# Substitutions in a minibinder against a bacterial mRNA interferase

The target is a bacterial mRNA interferase.

Target sequence: MVKKYCPMQGDIVLLDFNPIRGHEQAGYRPGVVISNNVFNEQTGMVMVCPITSNLKVYPTHYILEDTKKVSGSVLCEHIRSIDYEARNLKFVEKLSDNDLLSVIMLLNSCIEE

Starting binder: DDDDDDDYANNPDFQEFMAPYQNALRDIRRDYRERMQAARDEYRANGLSEDEYREIKAELRREMREGFKDAFKEAMRRFEELRRARNQ

A model of the two together, with the target as the first chain:
């Protein structure tokens, strides 16, 4: 029986983003788990926004303020679903409530009319 | 640049132009945090019922959400205006 990490909302994780044509992020990078704990536990999936070390100011990018290990911007427009049971996600740190709420509100700004 | 288009995001004029947006978001976060702390302190001092405390928290989240959305829409509009002006 292998213990499996179940990501929680607000976790920063390391994962291999699959190569995708166009503007999407690729390669091993940190990302923020956005999906809530019930979704993650029930589906075996997580919704993740990648983090880049490029601190460009852009409306869909949130610059992290309270992290201790990972610095950079959360790319809200690059959110994707990941089957974490099929992947080897590694926990790094947990976002502060302030950073997490800000990311969620920015994502909502990209979605809700 | 692997997340957005090239020269626009790196242009110093756009970065300085977007600074008010980042400052607005920071101010909204600070206001939310301070008012949430005040509500928590009042609740712990028995100045609020559990229902009143819950309602204040929901209102503060609603205000932050709307503030972020307004700031975002303004930033996107200004970004597009600047983009069109430079392409003339």
């Amino acid at each position: 029986m292998v213990k499996k990490y179940c990501p929680m909302q607000g976790d920063i994780v390391l994962l291999d983003f699959n190569p995708i044509r166009g503007h999407e992020q690729a390669g091993y990078r940190p990302g923020v788990v956005i999906s809530n704990n019930v979704f993650n536990e029930q589906t075996g999936m997580v919704m993740v926004c990648p983090i880049t070390s490029n601190l460009k100011v852009y409306p869909t990018h949130y610059i992290l303020e309270d992290t201790k290990k990972v610095s950079g911007s959360v790319l809200c427009e690059h959110i994707r679903s990941i089957d974490y049971e099929a992947r080897n996600l590694k926990f790094v740190e947990k976002l502060s409530d302030n950073d997490l709420l800000s990311v969620i509100m920015l994502l909502n700004s990209c979605i809700e009319e | 640049d692997d997340d957005d288009d090239d020269d626009y995001a790196n242009n110093p004029d756009f970065q300085e132009f977007m600074a008010p947006y980042q400052n607005a978001l920071r101010d909204i976060r600070r206001d939310y945090r301070e008012r949430m702390q005040a509500a928590r302190d009042e609740y712990r001092a028995n100045g609020l019922s559990e229902d009143e405390y819950r309602e204040i928290k929901a209102e503060l989240r609603r205000e932050m959400r709307e503030g972020f959305k307004d700031a975002f829409k303004e930033a996107m509009r200004r970004f597009e205006e600047l983009r069109r002006a430079r392409n003339q």

All structures and changes in binding described here are computed predictions, not laboratory measurements.

## Step 1. Binder Asp2 and Lys73

The starting binder, the first baseline, receives glutamate in place of Asp2 and alanine in place of Lys73. Asp2, in the N-terminal loop, has no stable contact; Lys73, on helix 2, grazes target Glu113. The variant does essentially nothing to predicted binding and is not kept. Neither new residue engages the target, suggesting that the lysine's touch matters little.

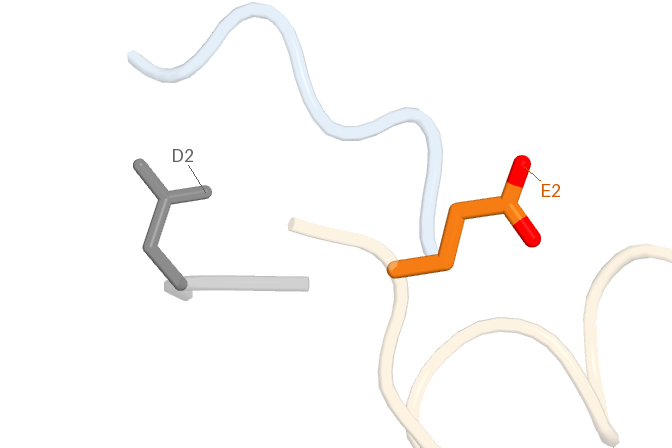
Glutamate (orange) in place of binder Asp2 (gray, overlaid), with no target residue (otherwise blue) near enough to show. Dashes in these pictures mark polar contacts in a single prediction; a bond that most other predictions lack is treated as absent in the text.

## Step 2. Binder Lys69 and Met76

Glutamine goes in place of both Lys69 and Met76 on helix 2. Lys69 forms a salt bridge with target Glu112 and hydrogen bonds with Ser109 and Glu113; Met76 rests on target Pro59. The pair appears inconsequential for modelled binding, and the baseline stays. Gln69 bonds to the backbone of target Glu112 and Glu113, while binder Arg65 takes over the salt bridge, perhaps compensating. Gln76 only brushes the proline.

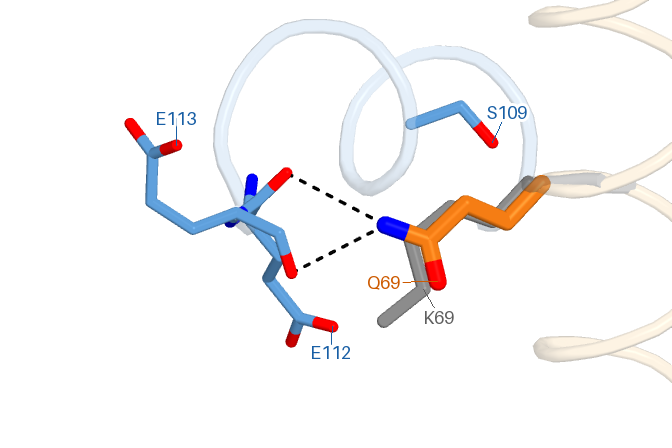
Glutamine in place of Lys69, with target Ser109, Glu112 and Glu113.

## Step 3. Binder Phe68 and Lys69

This step puts leucine in place of Phe68 and asparagine in place of Lys69. The ring lies against Ser102, Met105 and Leu106 of a target helix, and the lysine reaches that helix's end. The likely effect is that binding gets weaker, so neither is kept. The variant cannot be placed reliably; lost aromatic packing is one possible cause.

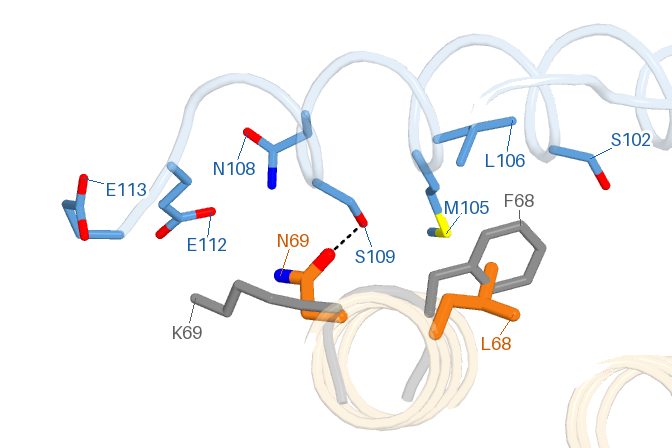
Leucine and asparagine in place of Phe68 and Lys69, near target Met105, Leu106, Ser109 and Glu112.

## Step 4. Binder Gln15 and Met64

Arginine goes in place of Gln15, which makes no lasting contact from helix 1, and isoleucine in place of Met64, which meets target Leu101 and Ser102 from helix 2. With these, the baseline is predicted to be outperformed, and both carry forward. Ile64 sits against target Leu101 and Met105, Arg15 stays free, and binder Arg29 and Arg33 gain hydrogen bonds to target Ser102 and Asn98, respectively. A branched side chain may suit this nonpolar patch, though neither substitution is tested alone.

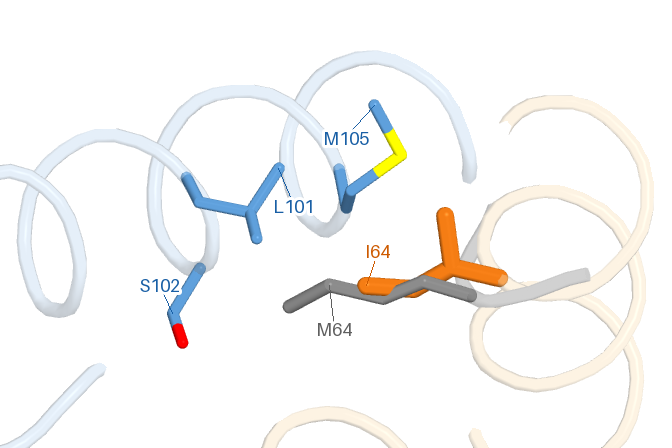
Isoleucine in place of Met64, with target Leu101, Ser102 and Met105.

## Step 5. Binder Tyr8 and Phe68

The substitutions are asparagine in place of Tyr8, a loop residue touching target Tyr58, and lysine in place of Phe68, which covers target Ser102 and Met105. The variant is predicted to bind far less strongly than the baseline and is dropped. No dependable pose emerges. Burying a charge against methionine is plausibly costly, but losing the tyrosine may also contribute.

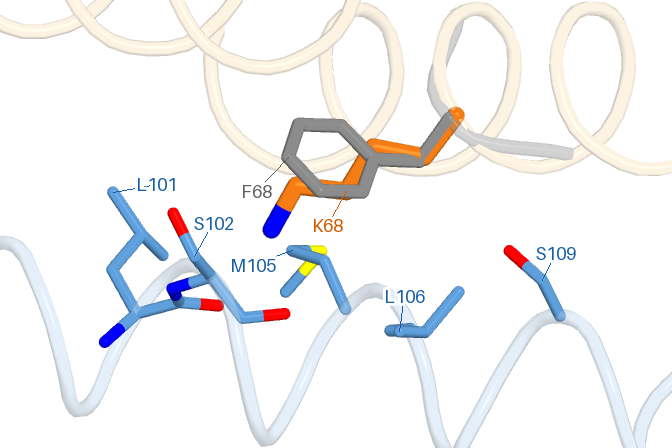
Lysine in place of Phe68, overlaid on the earlier pose near target Ser102, Met105 and Leu106.

## Step 6. Binder Tyr32 and Phe72

Methionine goes in place of Tyr32, which contacts target Leu101 from helix 1, and arginine in place of Phe72, which nestles among target Pro59, Thr60, Leu106, Ser109 and Cys110 from helix 2. The variant sharply reduces predicted binding and is discarded. Its placement is uncertain. Arginine probably fits this largely nonpolar pocket poorly, although its effect cannot be separated from the methionine's.

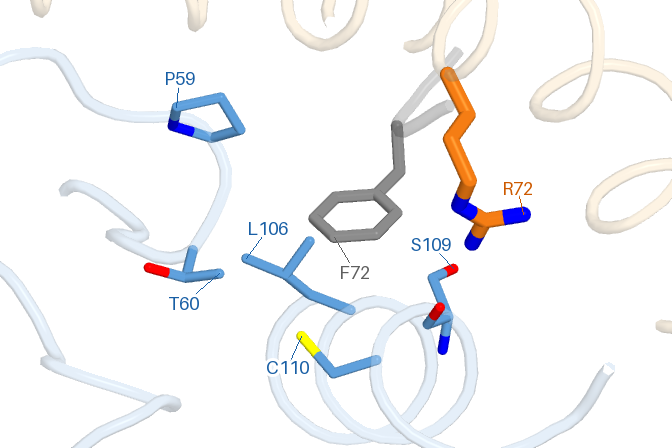
Arginine in place of Phe72, overlaid on the earlier pose among target Pro59, Thr60, Leu106, Ser109 and Cys110.

## Step 7. Binder Ala9 and Arg33

This step puts serine in place of Ala9, a loop residue against target Lys56, and methionine in place of Arg33, which hydrogen-bonds to target Asn98 from helix 1. The pair appears beneficial to modelled binding and joins the baseline. Ser9 holds no contact, binder Tyr8 picks up target Lys56, and Met33 leans on target Leu101. Fuller nonpolar cover of that leucine could explain the gain, as could the change in the loop.

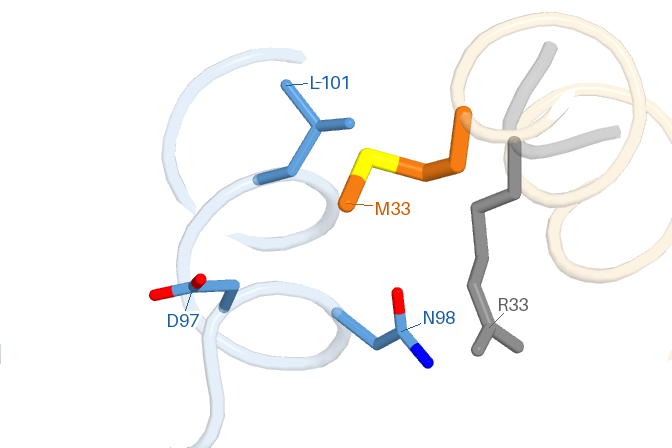
Methionine in place of Arg33, with target Asp97, Asn98 and Leu101.

## Step 8. Binder Ile64

Valine in place of Ile64 shortens the side chain spanning target Leu101 and Met105. Binding is expected to get neither stronger nor weaker, so isoleucine stays. Val64 reaches only Met105, but binder Arg61 and Arg65 also settle against that target residue, possibly offsetting the loss.

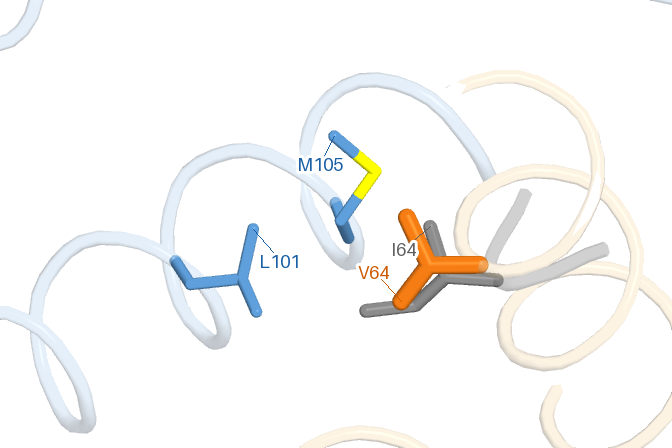
Valine in place of Ile64, with target Leu101 and Met105.

## Step 9. Binder Asp4 and Arg65

Tyrosine goes in place of Asp4, which grazes target Lys56 from the loop, and alanine in place of Arg65, which skims target Met105, Asn108 and Glu112 from helix 2. The baseline is matched in predicted binding and remains. Tyr4 meets target Pro50 and Leu75 to no evident net benefit, while Ala65 stays marginal.

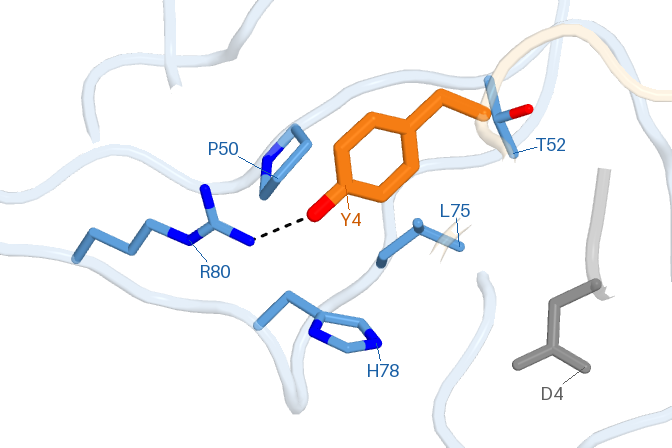
Tyrosine in place of Asp4 (overlaid), near target Pro50 and Leu75.

## Step 10. Binder Phe68 and Lys69

Here isoleucine goes in place of Phe68, over target Ser102 and Met105, and arginine in place of Lys69, which bonds to target Ser109 and Glu113. As modelled, the variant binds far less strongly than the baseline and is dropped. Ile68 retains only Met105 and Arg69 only Glu113, while binder Phe14 loses target Leu55, Lys56 and Ile63. Every variant replacing Phe68 has fared worse, which suggests the flat ring matters, though each carries a second substitution.

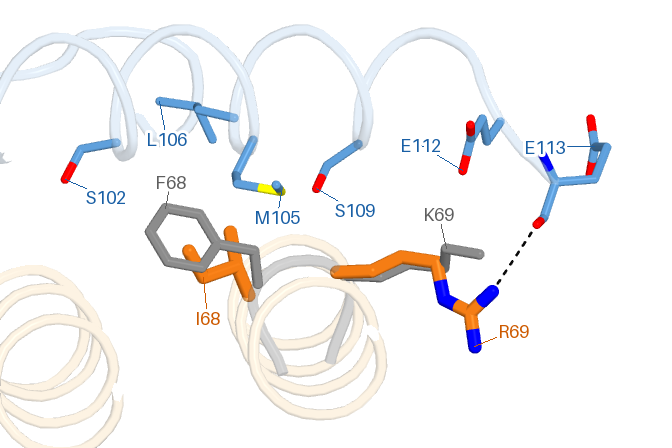
Isoleucine and arginine in place of Phe68 and Lys69, near target Ser102, Met105, Ser109 and Glu113.

## Step 11. Binder Asp4

Tryptophan in place of Asp4 enlarges the loop residue that brushes target Lys56. This does essentially nothing to predicted binding and is not kept. Trp4 finds no stable partner, perhaps because this end of the chain is mobile.

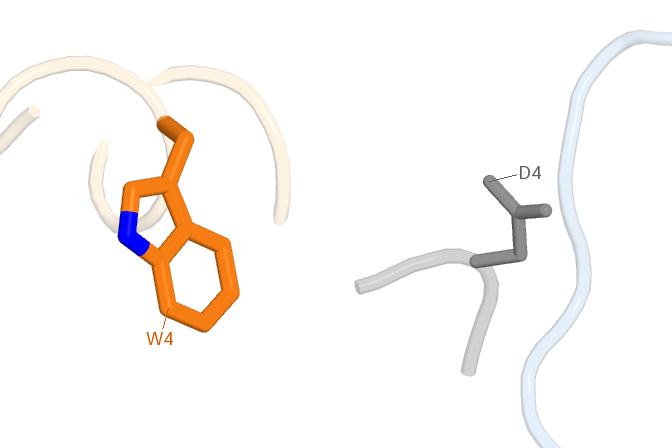
Tryptophan in place of Asp4 (overlaid), with no target residue in range.

## Step 12. Binder Asp6 and Met76

Glutamate goes in place of Asp6, a free loop residue, and glutamine in place of Met76, which rests on target Pro59. The pair appears inconsequential for computed binding, leaving the baseline unchanged. Glu6 stays free and Gln76 lies on the proline, apparently standing in for the similarly sized methionine.

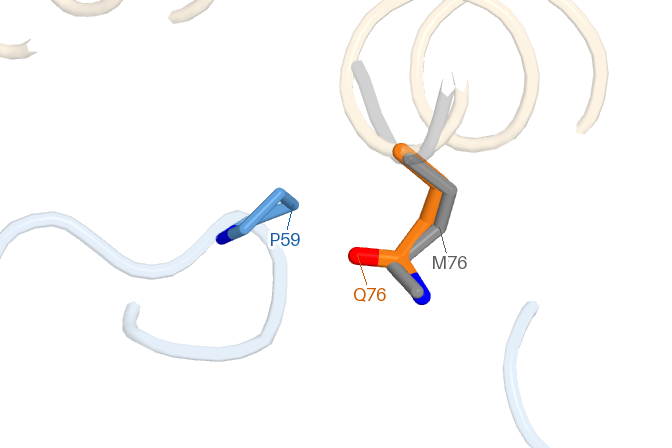
Glutamine in place of Met76, with target Pro59.

## Step 13. Binder Met18

Tyrosine goes in place of Met18, a helix 1 residue touching target Val57. The predicted effect is that binding gets stronger, and this becomes the baseline. Tyr18 keeps Val57, adds target Ile63 and hydrogen-bonds to the backbone of target His61. Binder Tyr8 gains target Val57, Ile63 and a bond to Ser73, while some packing on target Leu55 and Lys56 is lost. Tyrosine probably suits this site by offering a ring to nonpolar side chains and a hydroxyl to exposed backbone.

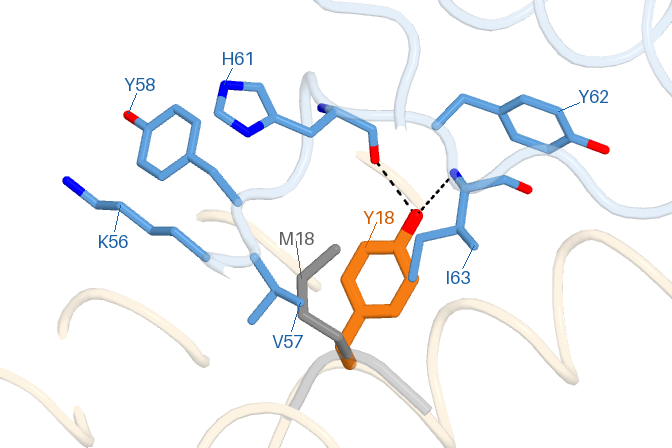
Tyrosine in place of Met18, near target Val57, His61 and Ile63.

## Step 14. Binder Asp3 and Phe14

This step puts methionine in place of Asp3, a free loop residue, and alanine in place of Phe14, which contacts target Ile63 from helix 1. The baseline is expected to remain the better binder and is retained. Met3 is unengaged and Ala14 touches target Leu55. Binder Tyr8, Asn11 and Tyr18 lose their existing hydrogen bonds, though Tyr18 finds others, so the Phe14 ring may brace this cluster.

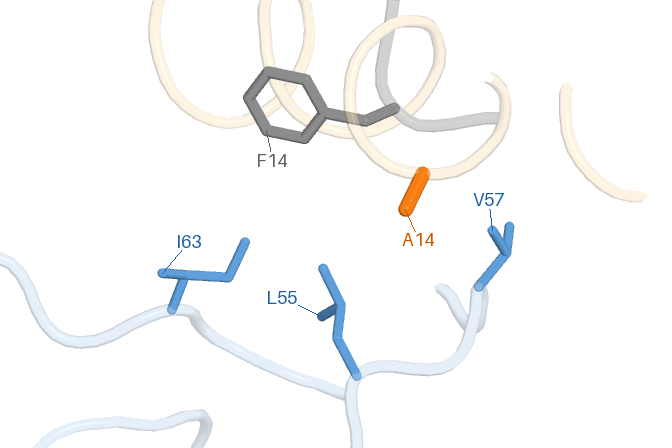
Alanine in place of Phe14, with target Leu55, Val57 and Ile63.

## Step 15. Binder Arg30

Aspartate in place of Arg30 reverses a helix 1 charge that has no stable target partner. The variant is predicted to bind about as strongly as the baseline and is not adopted. Asp30 is equally unengaged, and binder Phe17 loses target Val57 and Tyr58 without apparent cost.

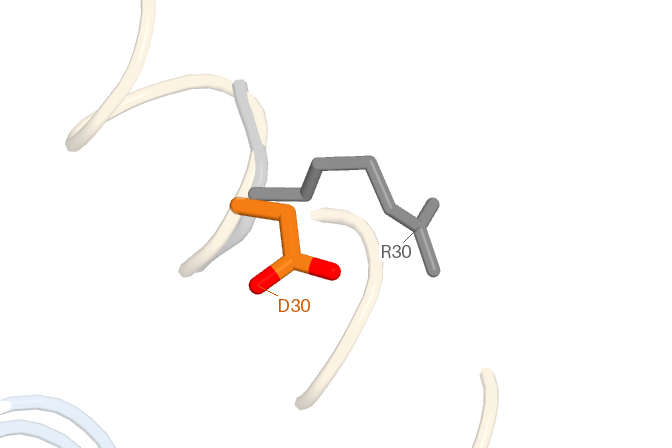
Aspartate in place of Arg30, with no target residue in range.

## Step 16. Binder Asp4 and Gln22

Valine goes in place of Asp4, now free of the target, and alanine in place of Gln22, which skims target Ile63 and Glu65 from helix 1. Predicted binding hardly changes, so the baseline stands. Neither new residue holds a contact, and binder Arg26 gains packing against target Glu65. The glutamine seems dispensable.

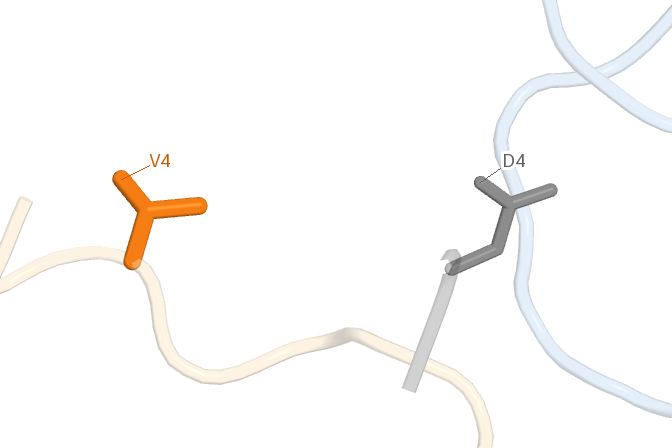
Valine in place of Asp4 (overlaid), with no target residue nearby.

## Step 17. Binder Asp3

Methionine in place of Asp3, which holds no contact, is now tried alone. It appears inconsequential for modelled binding and is not kept. Met3 also lacks a stable partner, and this result points to removal of Phe14 as the cause of the loss in step 14.

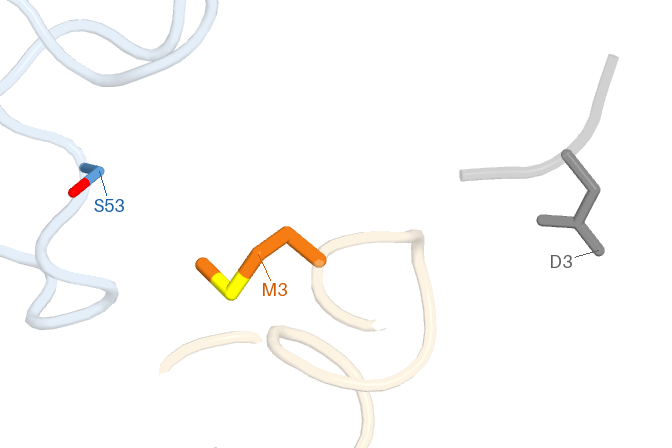
Methionine in place of Asp3 (overlaid), with target Ser53.

## Step 18. Binder Asp4 and Glu80

Valine goes in place of Asp4, and aspartate in place of Glu80 on helix 2; neither original residue engages the target. Binding is expected to get neither stronger nor weaker, and the baseline stays. The replacements are also unengaged, which probably explains the result.

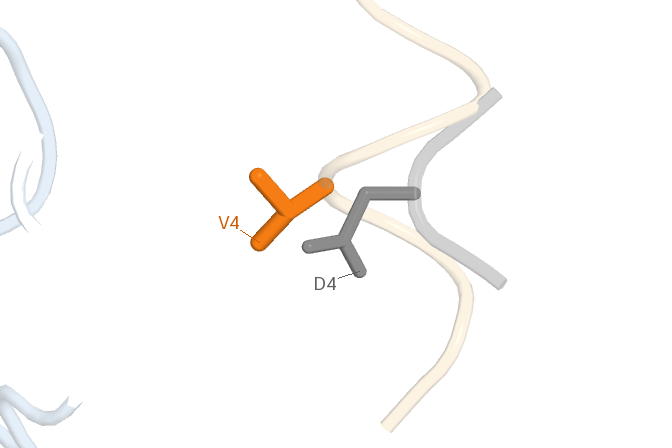
Valine in place of Asp4, with no target residue close enough to show.

## Step 19. Binder Asp4 and Arg30

Valine in place of Asp4 is combined with aspartate in place of Arg30, both at positions without lasting contacts. The baseline is matched in predicted binding and is retained. Neither forms a new contact, consistent with their earlier neutral results.

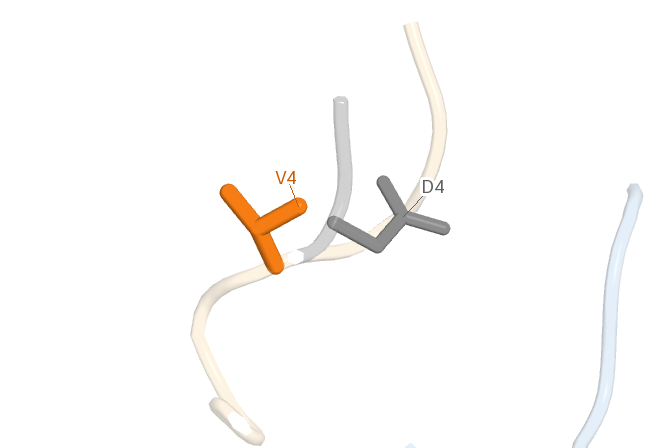
Valine in place of Asp4 (overlaid), with no target residue in range.

## The resulting design

The best design has serine in place of Ala9, arginine in place of Gln15, tyrosine in place of Met18, methionine in place of Arg33 and isoleucine in place of Met64. It is predicted to bind far better than the starting binder, with a confidently modelled interface.

Final binder: DDDDDDDYSNNPDFREFYAPYQNALRDIRRDYMERMQAARDEYRANGLSEDEYREIKAELRREIREGFKDAFKEAMRRFEELRRARNQ

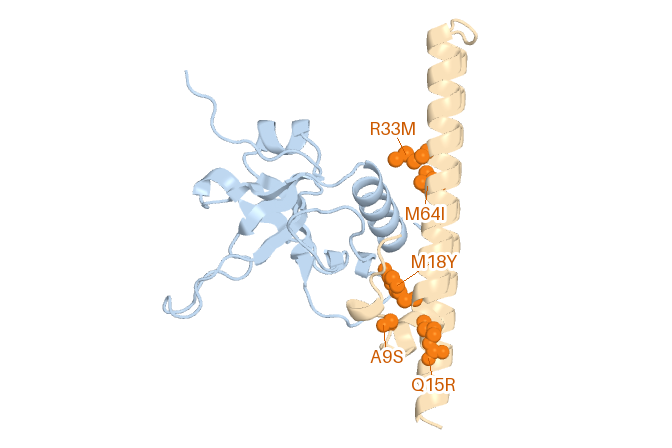
The final complex, with the target pale blue, the binder pale orange and the substituted side chains as orange spheres.

## What this target wants from a binder

Along the target helix, the predictions favor nonpolar side chains. Binder Phe68 covers target Ser102 and Met105, and binder Phe72 fills the pocket between target Pro59 and Cys110. Binder Tyr32, Met33 and Ile64 surround target Leu101, with valine also tolerated at binder position 64.

Across target Leu55 to Ile63, they favor aromatic rings, including ones that can hydrogen-bond. The evidence is clearest for binder Tyr18 and Phe14, with Tyr8, Phe17, Tyr21 and Phe79 also in contact. Binder Arg26 and Arg29 form salt bridges with target Glu65, though neither is varied here.

The predictions argue against shrinking binder Phe14 and, on the evidence of paired substitutions, against a charged or aliphatic residue at position 68 or arginine at 72. Glutamine is tolerated at binder positions 69 and 76, and little gain is expected from altering the binder's acidic N-terminus or its positions 30 and 80.